Engineer: The site on this target, a DUF2383 domain-containing protein from Mycoplasmatota, is mostly helical and mixes charged side chains with hydrophobic ones. How does a nanobody cover such a surface when burying polar groups means stripping away their water?

The target sequence is: MAENKNALDELNKGCTIGIEAINSLMNKVNNHELKNTLEKLLKIYDKIEDKIHVQYNKYSGEEPHEIGSFEKVMTNYMSNMKTMMDHTDSKIVEVILQGINMGIIEGRKIINNKKIDKAVEKLLKEFIDDQEKIIEDLKKYL

The starting nanobody is: EVQLVESGGGVVQPGGSLRLSCVASRINFNLYFMAWYRQTPGNQRDWLATISRNGRANYADSVKGRFTVSRDNAKNTVYLQMNSLRPEDTALYYCRDEPWGYWGQGTLVTVSS

Backbone model:
């Protein structure tokens, strides 16, 4: 029972949520080096989305799945982010790191529990690795 | 929450053209990764095209060269330009918000003489 389209959809959700979070907060960021770091993260999400885009055709015959629990968690995250009152650089980074860690956790759950092709697994691992590296760059702005 | 509304369907002769639109409303965040599908009675929805937020497109072999997907992010709108239409393109056409799995209501395209 292959779950490749489901895994790609979840990864796409992670990337999309990351992009939206950064775009919602970017003009509130004061530190120029932090802006540069967040732009690097946007480029990482764009790169991963391009690779997802290439993969979708291969798995287009699999049924689209229904809305999952991950979407509910990330919708709550986005709602909280958009209503937050504190827009200091430190708080912005805190919120972005929360989203990054949620994405890493969900990516690992997919790798550990779903039957997916090696190409899809490799893409999830690339996503996780890129996210972990960016965490190190972001820590100093807390 | 996203509401998707397709429009632009209609009746057209073989070889004709139509342009479909999909307008999104009630968006908590920008539309990023959108797709077009179509469905004939008794069949599953067939994927046609996907467009990323920066405008990169991918197409099913059955429509490549005849259909073009595009987007206007300022209007939260995705388009499907359909050229050289054939009777087998007759279907109910849907847009889909791929990351979230939301569907529109569909717009009917009929290709007949």

Analyst: It generally has to match shape and polarity together, and the starting design has no reliable predicted pose. All the structures and binding effects here are computed by a model, not measured in a laboratory. Numbering runs sequentially along each chain, without an antibody scheme.

Engineer: What does the first candidate, Y32H+W100F, do?

Analyst: It ranks higher than the start and becomes the best design so far. A defined pose appears. In CDR1, H32 rests on target T16 and hydrogen-bonds to E20, while in CDR3, F100 lies against target K13 and I17. The smaller rings may fit this helix more easily, but the changes come together, so neither can take the credit.

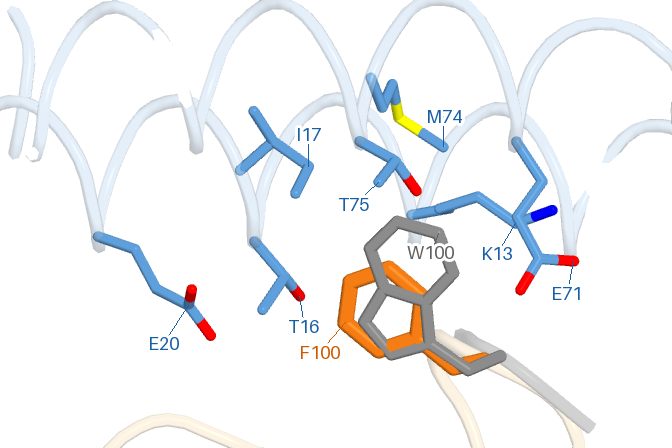
W100F is shown near target K13, T16, I17 and E20, with the old side chain gray, the new one orange and target residues blue. Here and below, any dashes link polar atoms that lie close in one sampled model; only those that persist from model to model count as bonds in the text.

Engineer: What about L31I+S52K on top of that?

Analyst: That is a large predicted loss, and the pair is dropped. L31 in CDR1 touches target I19, E20 and N23, while S52 in CDR2 has no consistent partner. After the changes, the model cannot place the binder reliably. Isoleucine's earlier branch or lysine's length and charge could be responsible.

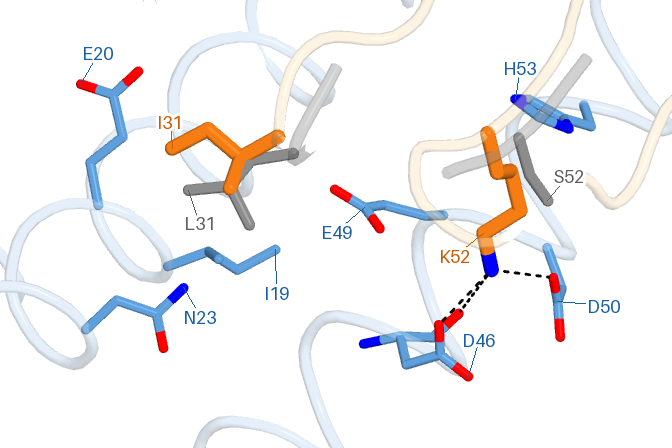
L31I+S52K is shown with target I19, E20, N23, D46, E49, D50 and H53.

Engineer: And N54D, in CDR2?

Analyst: Computed binding is essentially unchanged, so N54 stays. The asparagine only grazes target D46, and aspartate makes no lasting contact. The position seems peripheral enough that a negative charge near an acid costs little.

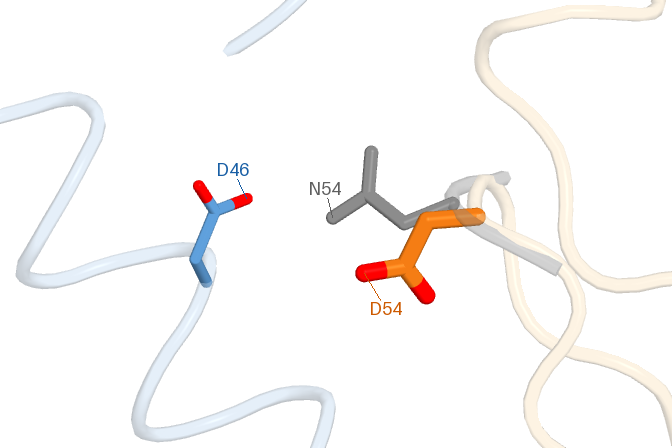
N54D is shown beside target D46.

Engineer: How does T50M, also in CDR2, fare?

Analyst: Computed binding goes up, and M50 is carried forward. Threonine sits against target H53, whereas methionine reaches target Y56. A long, flexible, nonpolar side chain plausibly suits that aromatic ring.

The surroundings shift too. Binder F33 meets target N12, and binder R56 and N58 engage target H53. Binder L31 leaves target N23, P99 leaves target T16, and H32 loses its hydrogen bond to target E20.

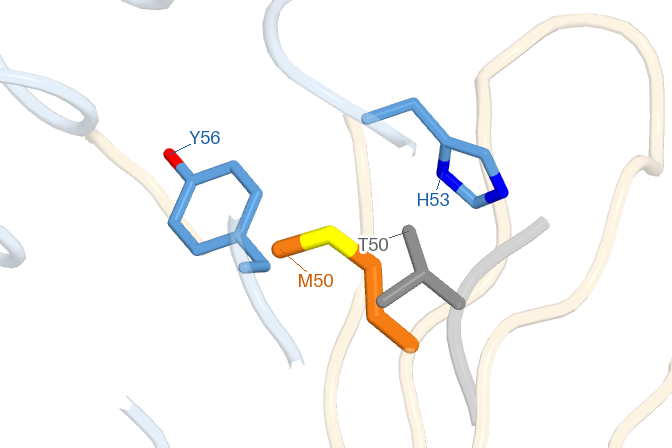
T50M is shown with target H53 and Y56.

Engineer: What happens with R96W+P99V in CDR3?

Analyst: It ranks far lower, and neither change is kept. R96 forms a salt bridge with target D9 and a hydrogen bond to the backbone of target H65, but tryptophan only brushes those residues. P99 lies against target D9, N12 and K13, while valine sits farther along, on T16 and I17. Binder F100 also comes off target K13. The loop appears displaced, though either change could cause that.

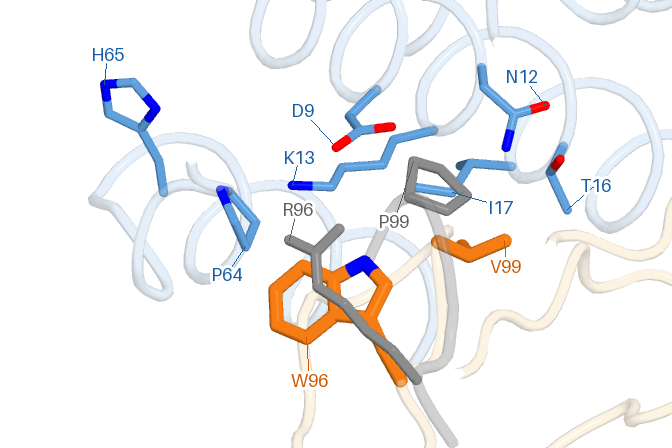
R96W+P99V is shown with target D9, N12, K13, T16, I17, P64 and H65.

Engineer: How about A57N+F100H?

Analyst: By the model, it is much less likely to bind, so it is set aside. Binder A57 in CDR2 has only a glancing contact with target H53, while F100 covers target K13, T16 and I17. With both replaced, no dependable pose remains. Histidine may be too polar for that patch, but the asparagine could also be at fault.

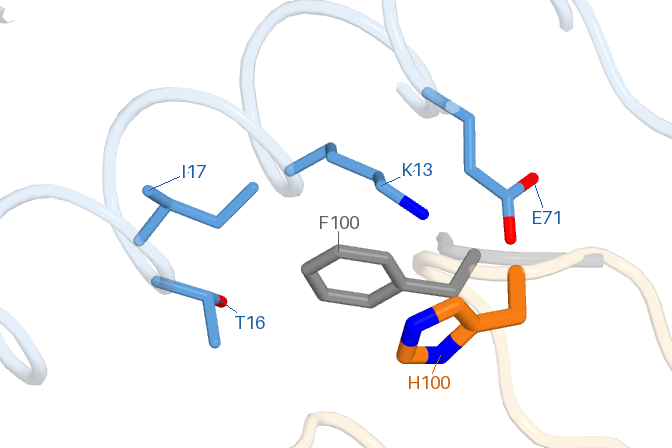
F100H is shown with target K13, T16, I17 and E71.

Engineer: What does Y102N do in CDR3?

Analyst: It ranks worse, so the tyrosine stays. Its ring leans on I67 in a target loop, whereas asparagine finds no regular partner. Binder H32 also loses touch with target T16. A short amide is probably a poor substitute for a broad ring against isoleucine.

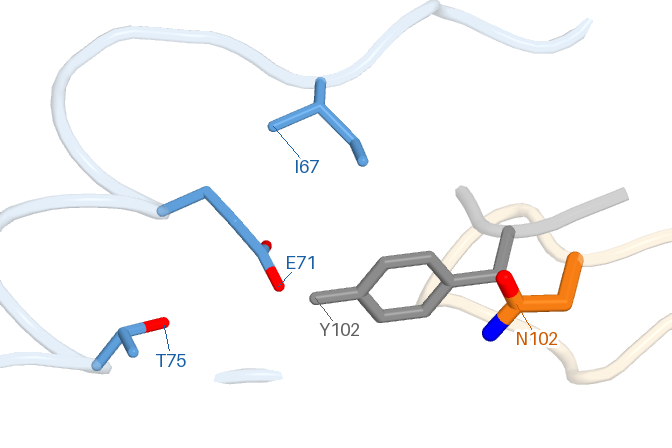
Y102N is shown with target I67, E71 and T75.

Engineer: And R53Y, in the binder's CDR2?

Analyst: Computed binding falls sharply, and the arginine is retained. It makes salt bridges with target D46 and E49. Tyrosine still hydrogen-bonds to D46 and lies against E49, but it is neutral, which suggests that contact with these acids cannot replace charge pairing. Framework Q44 also loses a hydrogen bond to the backbone of target G61.

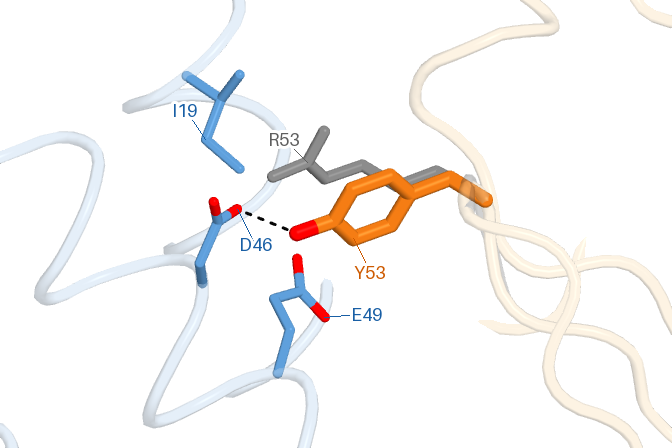
R53Y is shown with target I19, D46 and E49.

Engineer: What comes of P99N?

Analyst: It is a large predicted loss, so P99 remains. Proline nestles against target D9, N12 and K13, and with asparagine the pose becomes uncertain altogether. Proline's ring both restrains the backbone and offers a compact nonpolar surface. Losing those features may explain this result, and would fit the earlier candidate containing valine too.

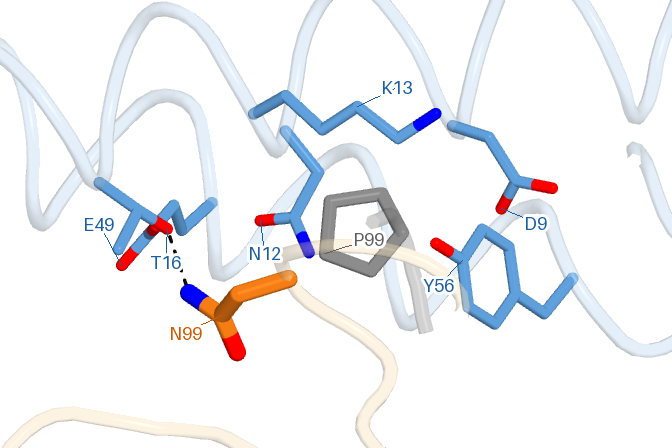
P99N is shown with target D9, N12, K13, T16, E49 and Y56.

Engineer: How does the neighboring change, E98V, compare?

Analyst: It brings a large predicted gain and becomes the best design so far. E98 touches target Y56 but holds its negative charge close to target D9. Valine removes that charge, and its backbone hydrogen-bonds to target H65. Relief of repulsion is the likely reason, perhaps letting CDR3 settle differently.

Binder H32 regains its hydrogen bond to target E20, binder R53 presses against target E49, and the backbone of binder R56 bonds to target H53. The gain comes even though R96 gives up its salt bridge with target D9.

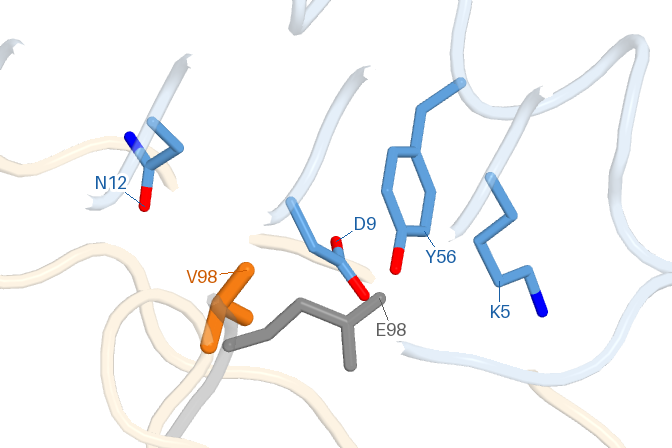
E98V is shown with target K5, D9, N12 and Y56.

Engineer: What about F33E, in CDR1?

Analyst: It ranks far worse and is not adopted. Phenylalanine rests against target N12 and E49, while glutamate hydrogen-bonds to target N12 and H53. The R96 salt bridge to target D9 returns, but binder Y59 and R96 lose hydrogen bonds involving backbone atoms, and binder R53 packs less closely with target E49. The new bonds probably cannot make up for losing the ring and placing an acid near E49.

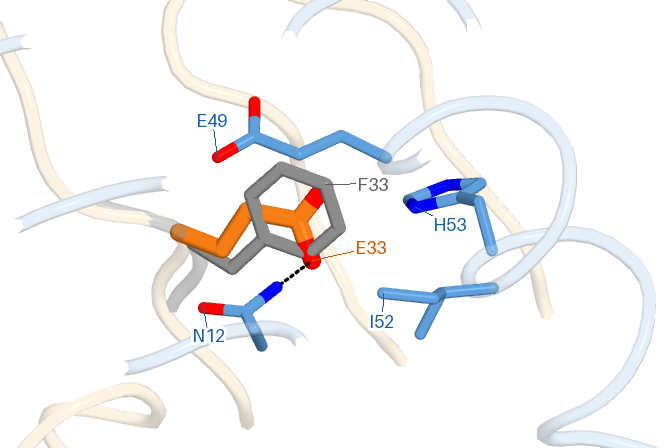
F33E is shown with target N12, E49, I52 and H53.

Engineer: And if the binder takes R53L?

Analyst: Computed binding drops steeply, so R53 stays. Arginine now lies along target I19 and E49 while pairing with D46 and E49. Leucine only skims E49, and the backbone hydrogen bonds from binder R56 and Y59 disappear as well. Together with the tyrosine result, this points to a need for positive charge on a long side chain.

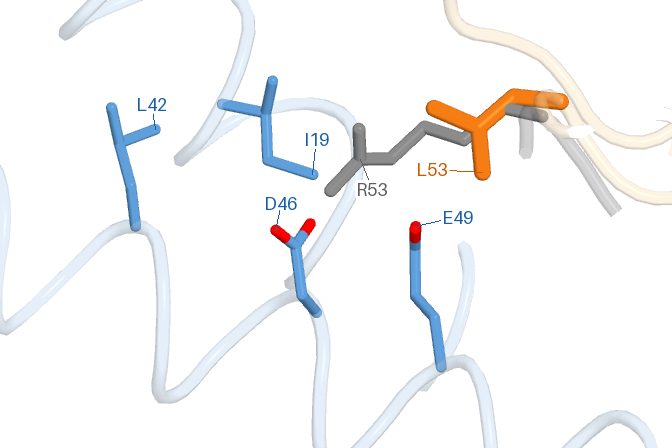
R53L is shown with target I19, L42, D46 and E49.

Engineer: Where does H32T+F33K land?

Analyst: It ranks far below the best design so far and is discarded. H32 contacts target T16 and E20, and F33 contacts target N12 and E49, but with threonine and lysine there is no trustworthy pose. Lysine could in principle pair with E49, yet both candidates that put a charge at binder position 33 fare badly. That suggests a preference for the ring, although H32T may contribute here.

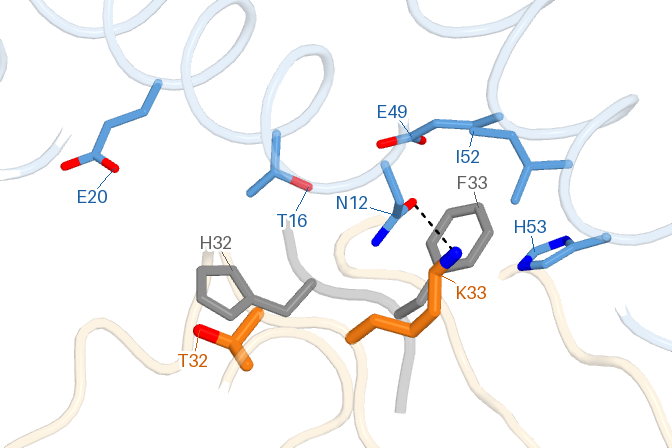
H32T+F33K is shown with target N12, T16, E20, E49, I52 and H53.

Engineer: What does L31Y do?

Analyst: The ranking hardly moves, and leucine is kept. Both side chains touch target I19 and E20, and tyrosine extends to N23 with no clear predicted benefit. The position evidently has room for a larger residue, though that does not settle whether isoleucine causes the earlier loss.

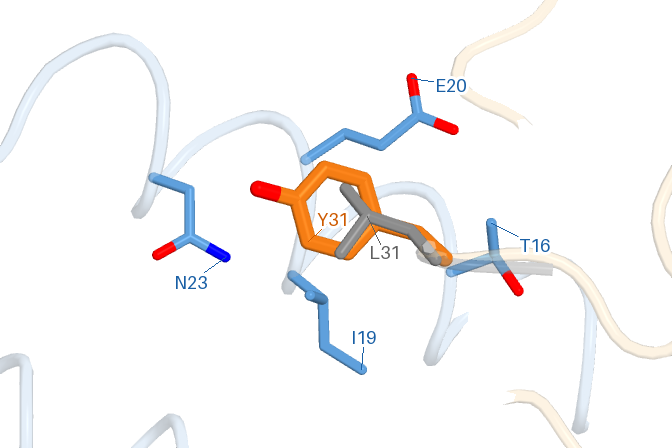
L31Y is shown with target T16, I19, E20 and N23.

Engineer: And F100Y?

Analyst: Predicted binding is about level, so F100 stays. Tyrosine keeps the contacts with target K13 and I17, reaches M74 and hydrogen-bonds to E20. Meanwhile, the backbones of binder V98 and P99 lose their hydrogen bonds to target H65, and R96 comes away from target P64. The gains and losses may simply cancel.

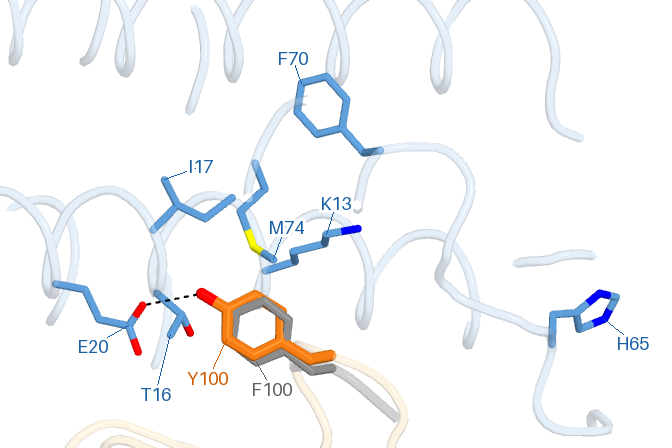
F100Y is shown with target K13, T16, I17, E20, H65, F70 and M74.

Engineer: Which design comes out best overall?

Analyst: The one with Y32H+T50M+E98V+W100F. It ranks far higher than the start and has a confidently predicted interface, though whether it really binds is unknown.

Its sequence is: EVQLVESGGGVVQPGGSLRLSCVASRINFNLHFMAWYRQTPGNQRDWLAMISRNGRANYADSVKGRFTVSRDNAKNTVYLQMNSLRPEDTALYYCRDVPFGYWGQGTLVTVSS

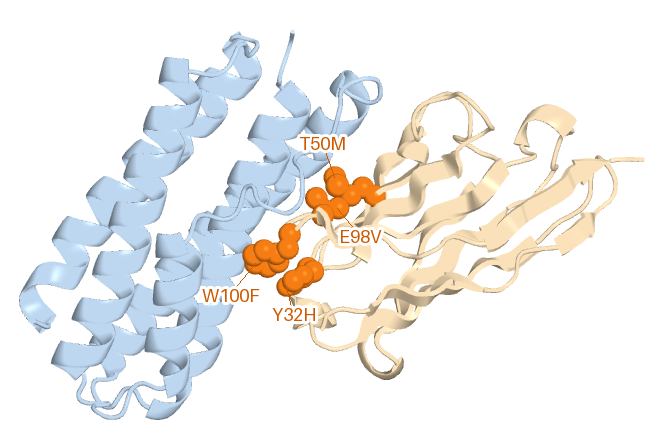
The final complex shows the target in pale blue and the binder in pale orange, with side chains that differ from the start as orange spheres.

Engineer: So what does this target want from a binder?

Analyst: The predictions favor nonpolar packing along its helices, with charge placed selectively. In CDR2, they favor arginine at binder position 53 for target D46 and E49, and methionine at 50 against target H53 and Y56. Binder residues 56 to 59 and framework W47 add modelled contacts along that helix.

In CDR1, they favor phenylalanine at 33, with either leucine or tyrosine at 31. H32 supplies a hydrogen bond to target E20, though its contribution is never isolated.

In CDR3, they favor an uncharged residue such as valine at 98, proline at 99, phenylalanine or tyrosine at 100 against target K13 and I17, and tyrosine at 102 against target I67. R96 and the loop's backbone hold target H65.

They argue against an acid near target D9, a neutral residue at binder position 53, and trading the rings at 33, 99 or 102 for polar side chains. An extra hydrogen bond or salt bridge is no promise of a predicted gain when it comes at the expense of the surrounding fit.